# Interface substitutions in a nanobody designed against glucose 1-dehydrogenase

The target is a glucose 1-dehydrogenase from Pseudomonadota. The site is a patch of loops and adjoining helix and strand residues, which the starting design, a 124-residue nanobody, meets with its three CDRs and part of its framework.

Target sequence: MADLFDLSGRHVLVTGASSGLGRHFAGTLARAGARLSLCARRADALAETVARIAEAGGQAHAVVMDVTDAASIERALDAAETRFGPVQVLVNNAGVTATKPALDLTEADWDGVLDTNLKGVWLVAQAAGQRMVRHGTGGSIVNIASILGLRVTGGLAPYAASKAGVVQLTKSLALEWARHRIRVNALAPGYIKTELNDAFFESEAGKALIKRVPQRRLGEAAELDGPLLLLASDAGAYMTGSVVAVDGGHLVSGL

Starting nanobody: QVQLQESGGGLEQAGDSLRLSCAASGLTFSLEYMGWFRQAPGKEREFVAYINWNGDRTYYTNSVKGRFTISRDNAKNTVYLQMNSLKPEDTAVYYCARIPVLGRPVPRGQYGYWGQGTQVTVSS

All structures and binding effects described here are computed, and none has been measured. Numbering runs sequentially along each chain and follows no antibody scheme. Substitutions are always in the binder, and each variant is compared with its parent, the best design up to that point.

## 1. V101D+P105N

In CDR3, V101 packs against target T137, while P105 only grazes target D234. The pair is predicted to weaken binding and is not kept. No reliable pose emerges. A carboxylate may suit the packing role of valine poorly, and removing proline may loosen the loop, but the two effects cannot be separated.

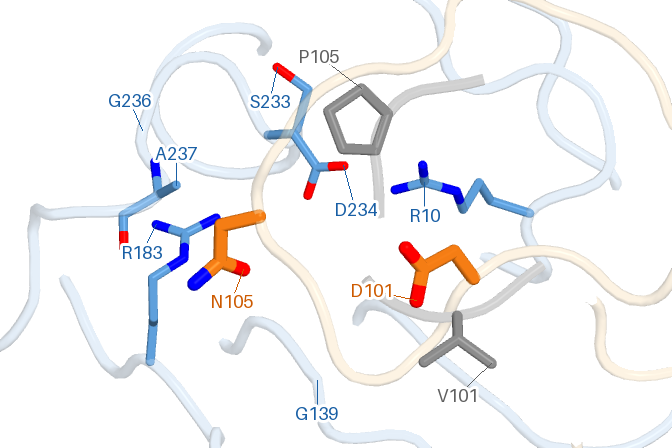
V101D+P105N laid onto the parent's pose near target R10, G139 and D234, with old side chains gray, new ones orange and target residues blue. In every panel, a dashed line is a polar contact in that particular model; a bond that most other predictions lack is treated as absent in the text.

## 2. L102M+Y111T

Both positions lie in CDR3, where L102 rests on target G139 and S140 and Y111 on target S8. The modelled interface improves greatly, and this variant becomes the parent.

M102 packs against target R10, Q88, V89, G138 and G139, and its backbone hydrogen-bonds to target R181 and the T137 backbone. T111 makes no lasting contact. Flexible, unbranched methionine plausibly settles into this surface better than leucine, although neither substitution is tested alone.

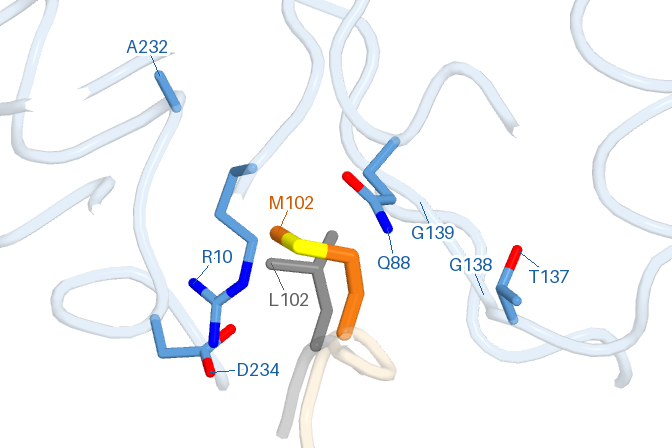
L102M with target R10, Q88, T137, G138 and G139.

## 3. R57I

R57, in CDR2, hydrogen-bonds to the backbone of target R134 and H135 and packs against H135. Isoleucine here is predicted to impair binding, so arginine stays. I57 merely brushes target R134. The likely cause is that a short hydrocarbon side chain has neither the reach nor the donor groups to engage backbone carbonyls.

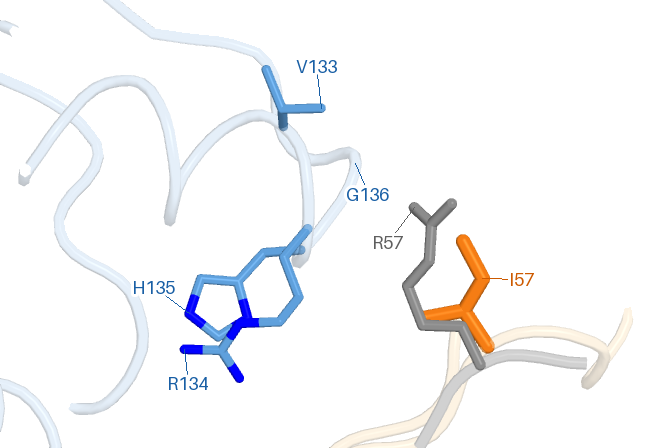
R57I with target V133, R134, H135 and G136.

## 4. Y50M+R108L

Y50 of CDR2 lies against target P86 and H135 and hydrogen-bonds to H135, while R108 of CDR3 forms a salt bridge with target D3. The modelled interface deteriorates sharply, and the parent stands. The variant cannot be placed with confidence. Both replacements remove polar groups that had partners on the target, so either could be responsible.

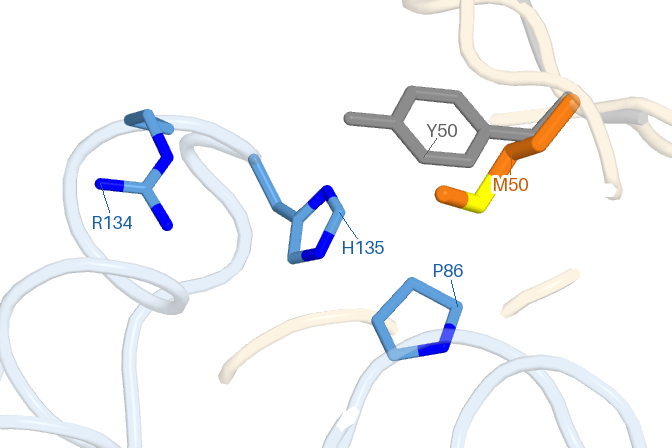
Y50M laid onto the parent's pose, with target P86, R134 and H135.

## 5. Y50F+R57K+P100K

Y50 and R57 both engage target H135. P100, in CDR3, packs on target G9 and R10 and makes a backbone hydrogen bond to target Q88. Predicted binding is much weaker, and none of the three is retained.

There is no dependable pose to inspect. Phenylalanine lacks the tyrosine hydroxyl, lysine offers fewer hydrogen-bonding options than arginine, and K100 would put a positive charge near target R10. Any of these could contribute.

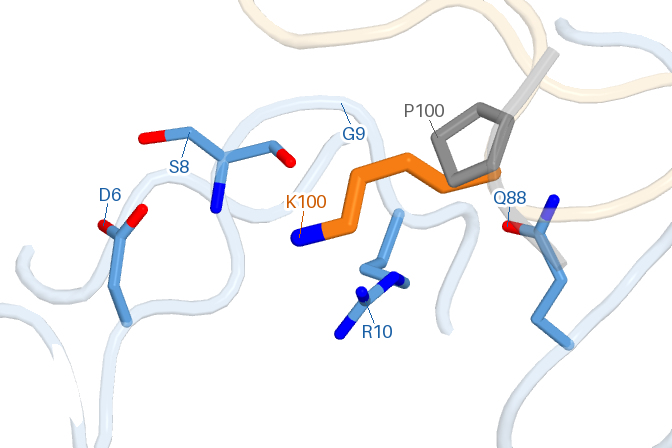
P100K laid onto the parent's pose, with target S8, G9, R10 and Q88.

## 6. T111L

T111, in CDR3, has no persistent contact with the target. Leucine is predicted to strengthen binding and is carried forward. L111 packs against target D6 and S8, and binder Y50 regains a hydrogen bond to the target H135 backbone that the starting design had. Leucine probably helps by reaching a surface that threonine is too short to cover.

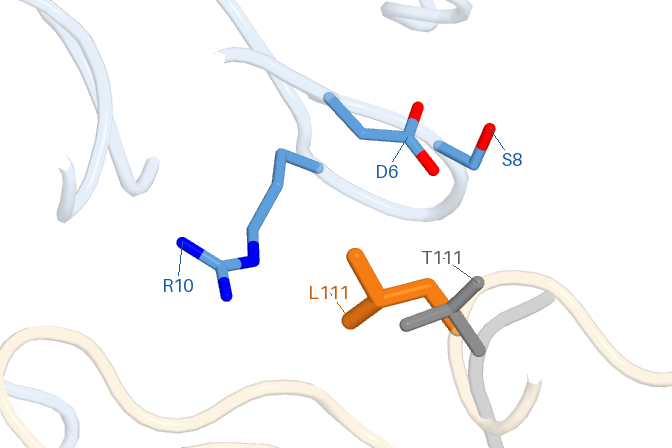
T111L with target D6, S8 and R10.

## 7. Y33W+Y50K

Y33, in CDR1, hydrogen-bonds to the backbone of target H135 and G136 and packs on T137. Y50 meets target H135 and P86. Replacing both is predicted to impair binding severely, and the tyrosines remain. No convincing pose is found. Tryptophan is bulkier and places its donor differently, while lysine trades a flat ring for a charge, so both anchors on this stretch may be disturbed.

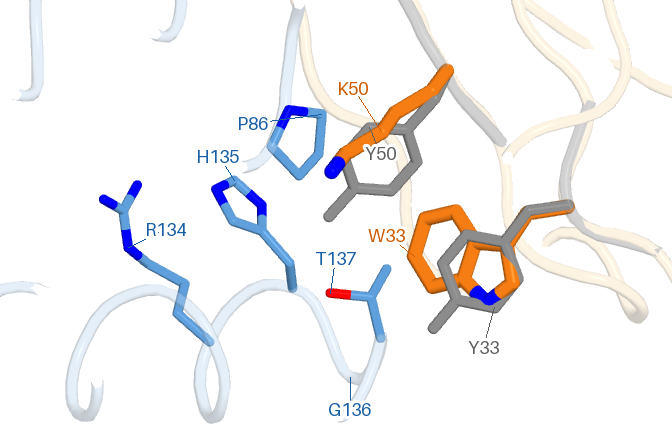
Y33W+Y50K laid onto the parent's pose, with target P86, H135, G136 and T137.

## 8. W53S+M102Y+L111Y

W53 of CDR2 only skims target R181. M102 packs on target R10, Q88, G138 and G139, and L111 on target D6 and S8. The modelled interface deteriorates, leaving the parent unchanged.

Y102 keeps the backbone hydrogen bonds of methionine and adds one to the target A232 backbone, but no longer packs on Q88. S53 and Y111 make no stable contact. Binder F47 and G103 lose backbone hydrogen bonds to target T82 and D234, respectively. The new rings may fit less well, though no single substitution can be blamed.

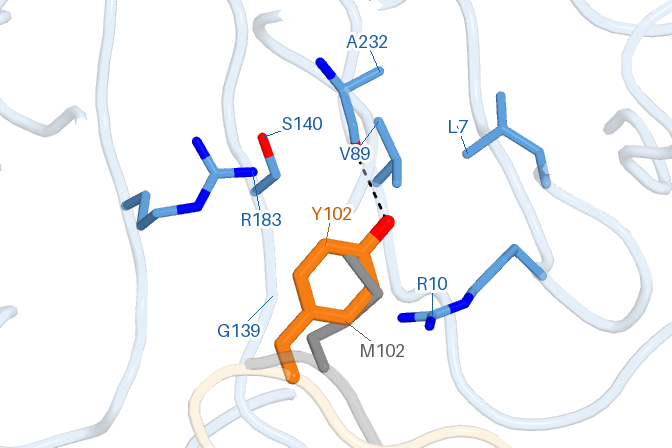
M102Y with target R10, G139, S140 and A232.

## 9. Y59I

Y59, in CDR2, hydrogen-bonds to target E81 and packs against target H135. Isoleucine is predicted to weaken binding markedly and is discarded.

I59 still packs against target E81, P86 and H135, but the hydrogen bond is gone and other contacts shift. Binder Y33 loses its hold on target T137 and the H135 backbone, and framework F37 moves from target F84 to R35. A branched side chain in place of a flat ring appears to reseat the binder less favorably.

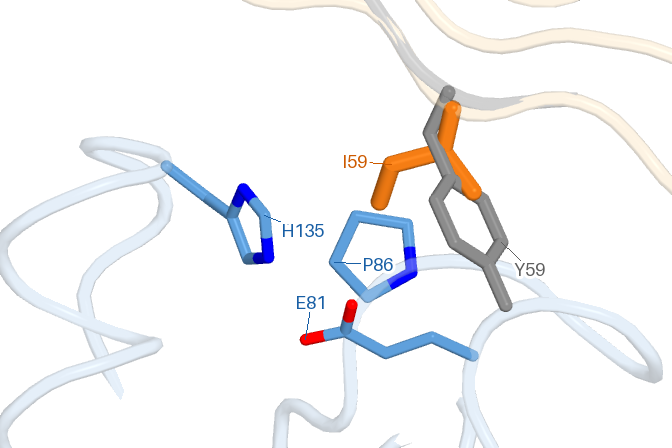
Y59I with target E81, P86 and H135, the parent laid onto the variant's pose.

## 10. Y33D

Y33 spans the target H135 to T137 stretch through backbone hydrogen bonds and packing. With aspartate, predicted binding falls steeply, so the parent is retained. No trustworthy pose is obtained. Aspartate is probably too short to replace the ring, and its carboxylate cannot donate hydrogen bonds to backbone carbonyls. As a lone substitution, it shows directly that the model is sensitive to this position.

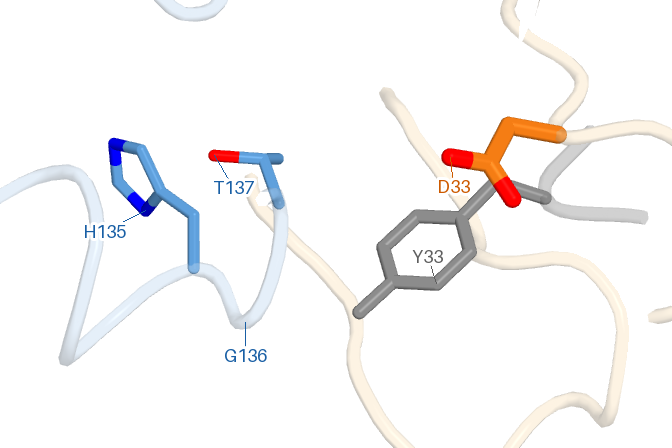
Y33D with target H135, G136 and T137.

## 11. Y50S

Y50 packs on target P86 and H135 and hydrogen-bonds to both the side chain and the backbone of H135. Serine is predicted to impair binding and is not adopted. S50 hardly reaches either residue, and new contacts from binder R57 to target V133 and G136 do not make up the loss. A hydroxyl seems insufficient without the ring that carries it to the target.

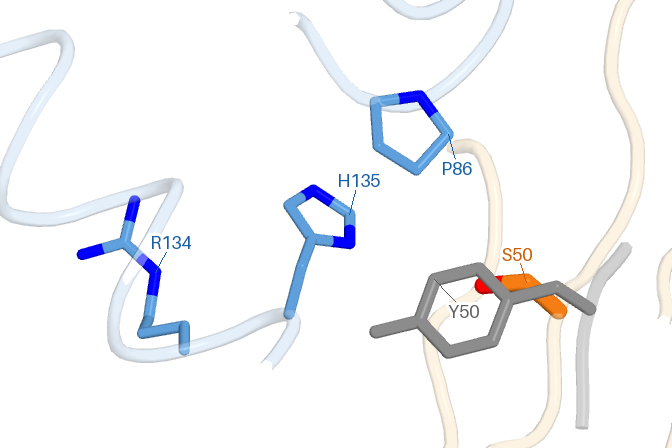
Y50S with target P86, R134 and H135.

## 12. W53G+G109S+G112E

All three original residues make only glancing contact: W53 with target R181, and the CDR3 residues G109 with target D3 and G112 with target S8 and G9. The combination is predicted to improve binding and becomes the parent.

E112 packs on target S8 and G9 and hydrogen-bonds to the G9 backbone, whereas G53 and S109 make no sustained contact. Binder I99 and P100 gain packing on target P86 and Q88, respectively. On the other hand, framework W114 leaves target R35, and binder R98 approaches the like-charged target R10. The new side chain at 112 is the most visible explanation, but its effect is not isolated.

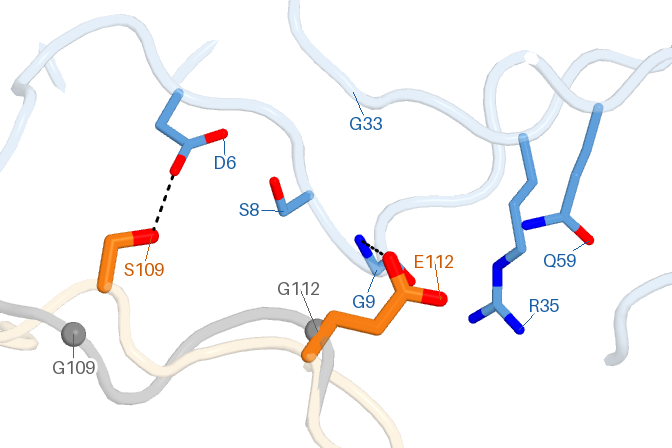
G112E+G109S with target D6, S8, G9 and R35.

## 13. Y50P+Y59D+L111N

Y50 and Y59 both pack on target H135 and hydrogen-bond to target H135 and E81, respectively. L111 now only brushes target S8 and R10. The modelled interface deteriorates greatly, and the variant is dropped. Its placement is uncertain. Likely contributors are the loss of both rings, a proline that could distort the strand, and an aspartate that could repel target E81.

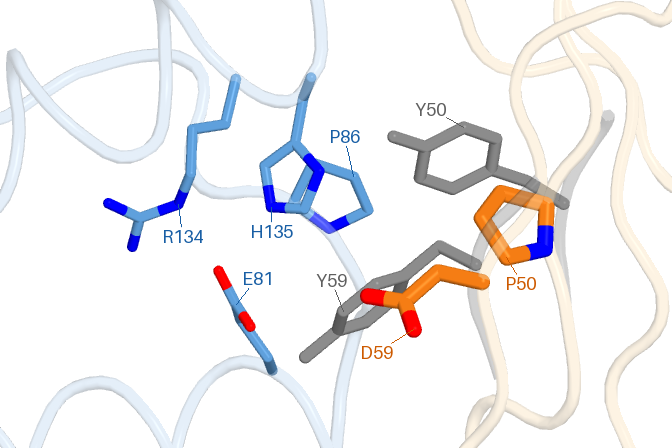
Y59D+Y50P laid onto the parent's pose, with target E81, P86 and H135.

## 14. Y59F

This substitution removes only the hydroxyl of Y59, which hydrogen-bonds to target E81 while the ring rests on target H135. Predicted binding is essentially unchanged, and the parent keeps its tyrosine.

F59 packs against both residues, and binder E112 gains a salt bridge with target R35. Set beside Y59I, this suggests that the aromatic ring matters more here than the hydrogen bond.

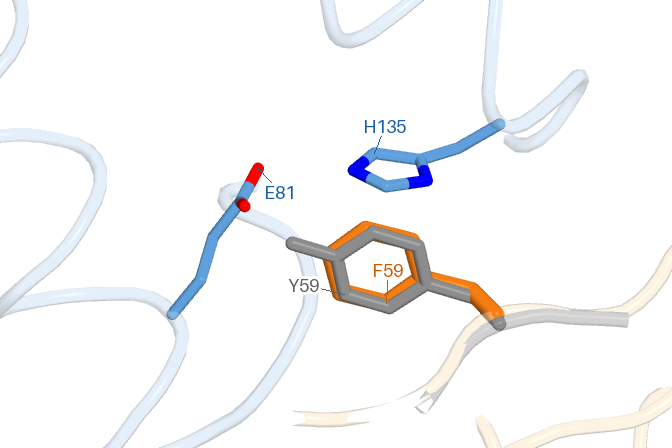
Y59F with target E81 and H135.

## 15. Y33F+M102L+L111Y

Y33 hydrogen-bonds to the backbone of target H135 and G136, M102 packs on target R10, Q88, G138 and G139, and L111 lightly touches target S8 and R10. The variant is predicted to weaken binding substantially and is set aside.

It yields no credible pose. The missing hydroxyl at 33 may matter, but so may the return to the starting residues at 102 and 111.

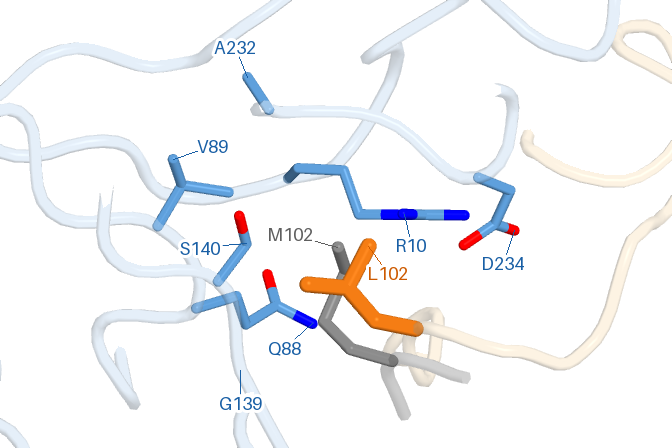
M102L with target R10, Q88, G139 and S140.

## 16. Y33S+Y59S+S109E

Y33 engages target H135 to T137, Y59 meets target E81 and H135, and S109 has no regular partner. Predicted binding is strongly impaired, and the parent is kept.

S33 and E109 make no consistent contact, and S59 scarcely reaches target H135. Binder Y50 and R57 also lose hydrogen bonds to H135, which suggests that the side chains gathered around it support one another.

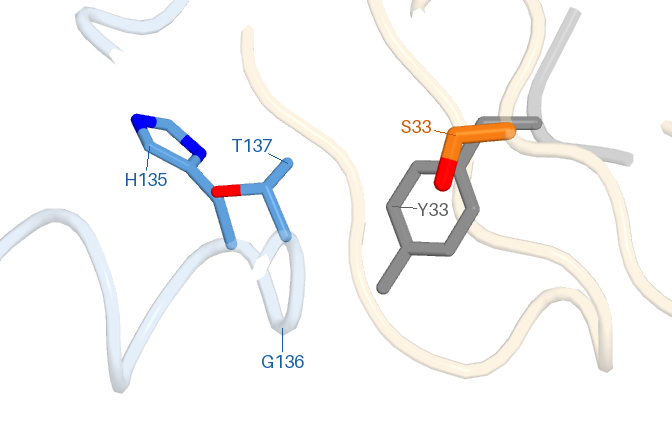
Y33S with target H135, G136 and T137.

## The final design and what the target favors

The best design is variant 12, which carries W53G+L102M+G109S+Y111L+G112E relative to the start. It has a confidently modelled interface and is predicted to bind much more strongly than the starting nanobody.

Final nanobody: QVQLQESGGGLEQAGDSLRLSCAASGLTFSLEYMGWFRQAPGKEREFVAYINGNGDRTYYTNSVKGRFTISRDNAKNTVYLQMNSLKPEDTAVYYCARIPVMGRPVPRSQLEYWGQGTQVTVSS

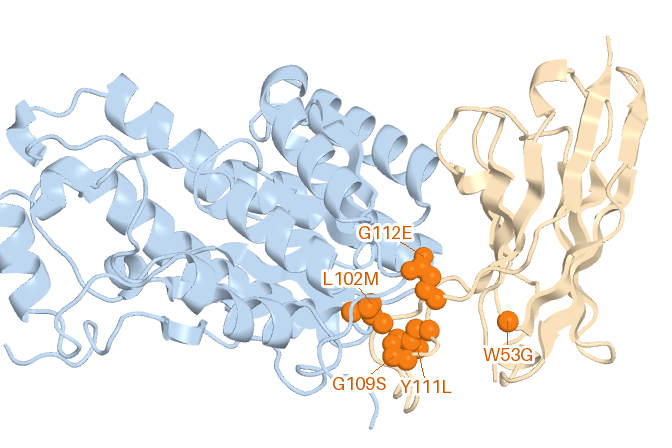
The whole final complex, with the target pale blue, the binder pale orange and side chains that differ from the start as orange spheres.

The predictions favor a cluster of large side chains around target R134 to T137: tyrosine at binder positions 33 and 50, arginine at 57, and an aromatic ring at 59, where phenylalanine also serves. In the framework, binder E44 forms a salt bridge with target R83, while R45 and F47 use their backbones to hold target T82 and R83. These framework positions are never varied.

In CDR3, the models favor keeping P100 against target G9, R10 and Q88, V101 against T137, and a flexible methionine at 102 beside G138 and G139. Near target S8 and G9, they prefer leucine to threonine at 111 and accommodate glutamate at 112. Support for the choices at 100, 101, 102 and 112 comes only from combined substitutions.

The predictions argue against aspartate at 33, serine at 50, and isoleucine at 57 or 59. More broadly, they disfavor stripping rings or hydrogen-bond donors from around target H135, with the hydroxyl of binder Y59 as the one tolerated loss.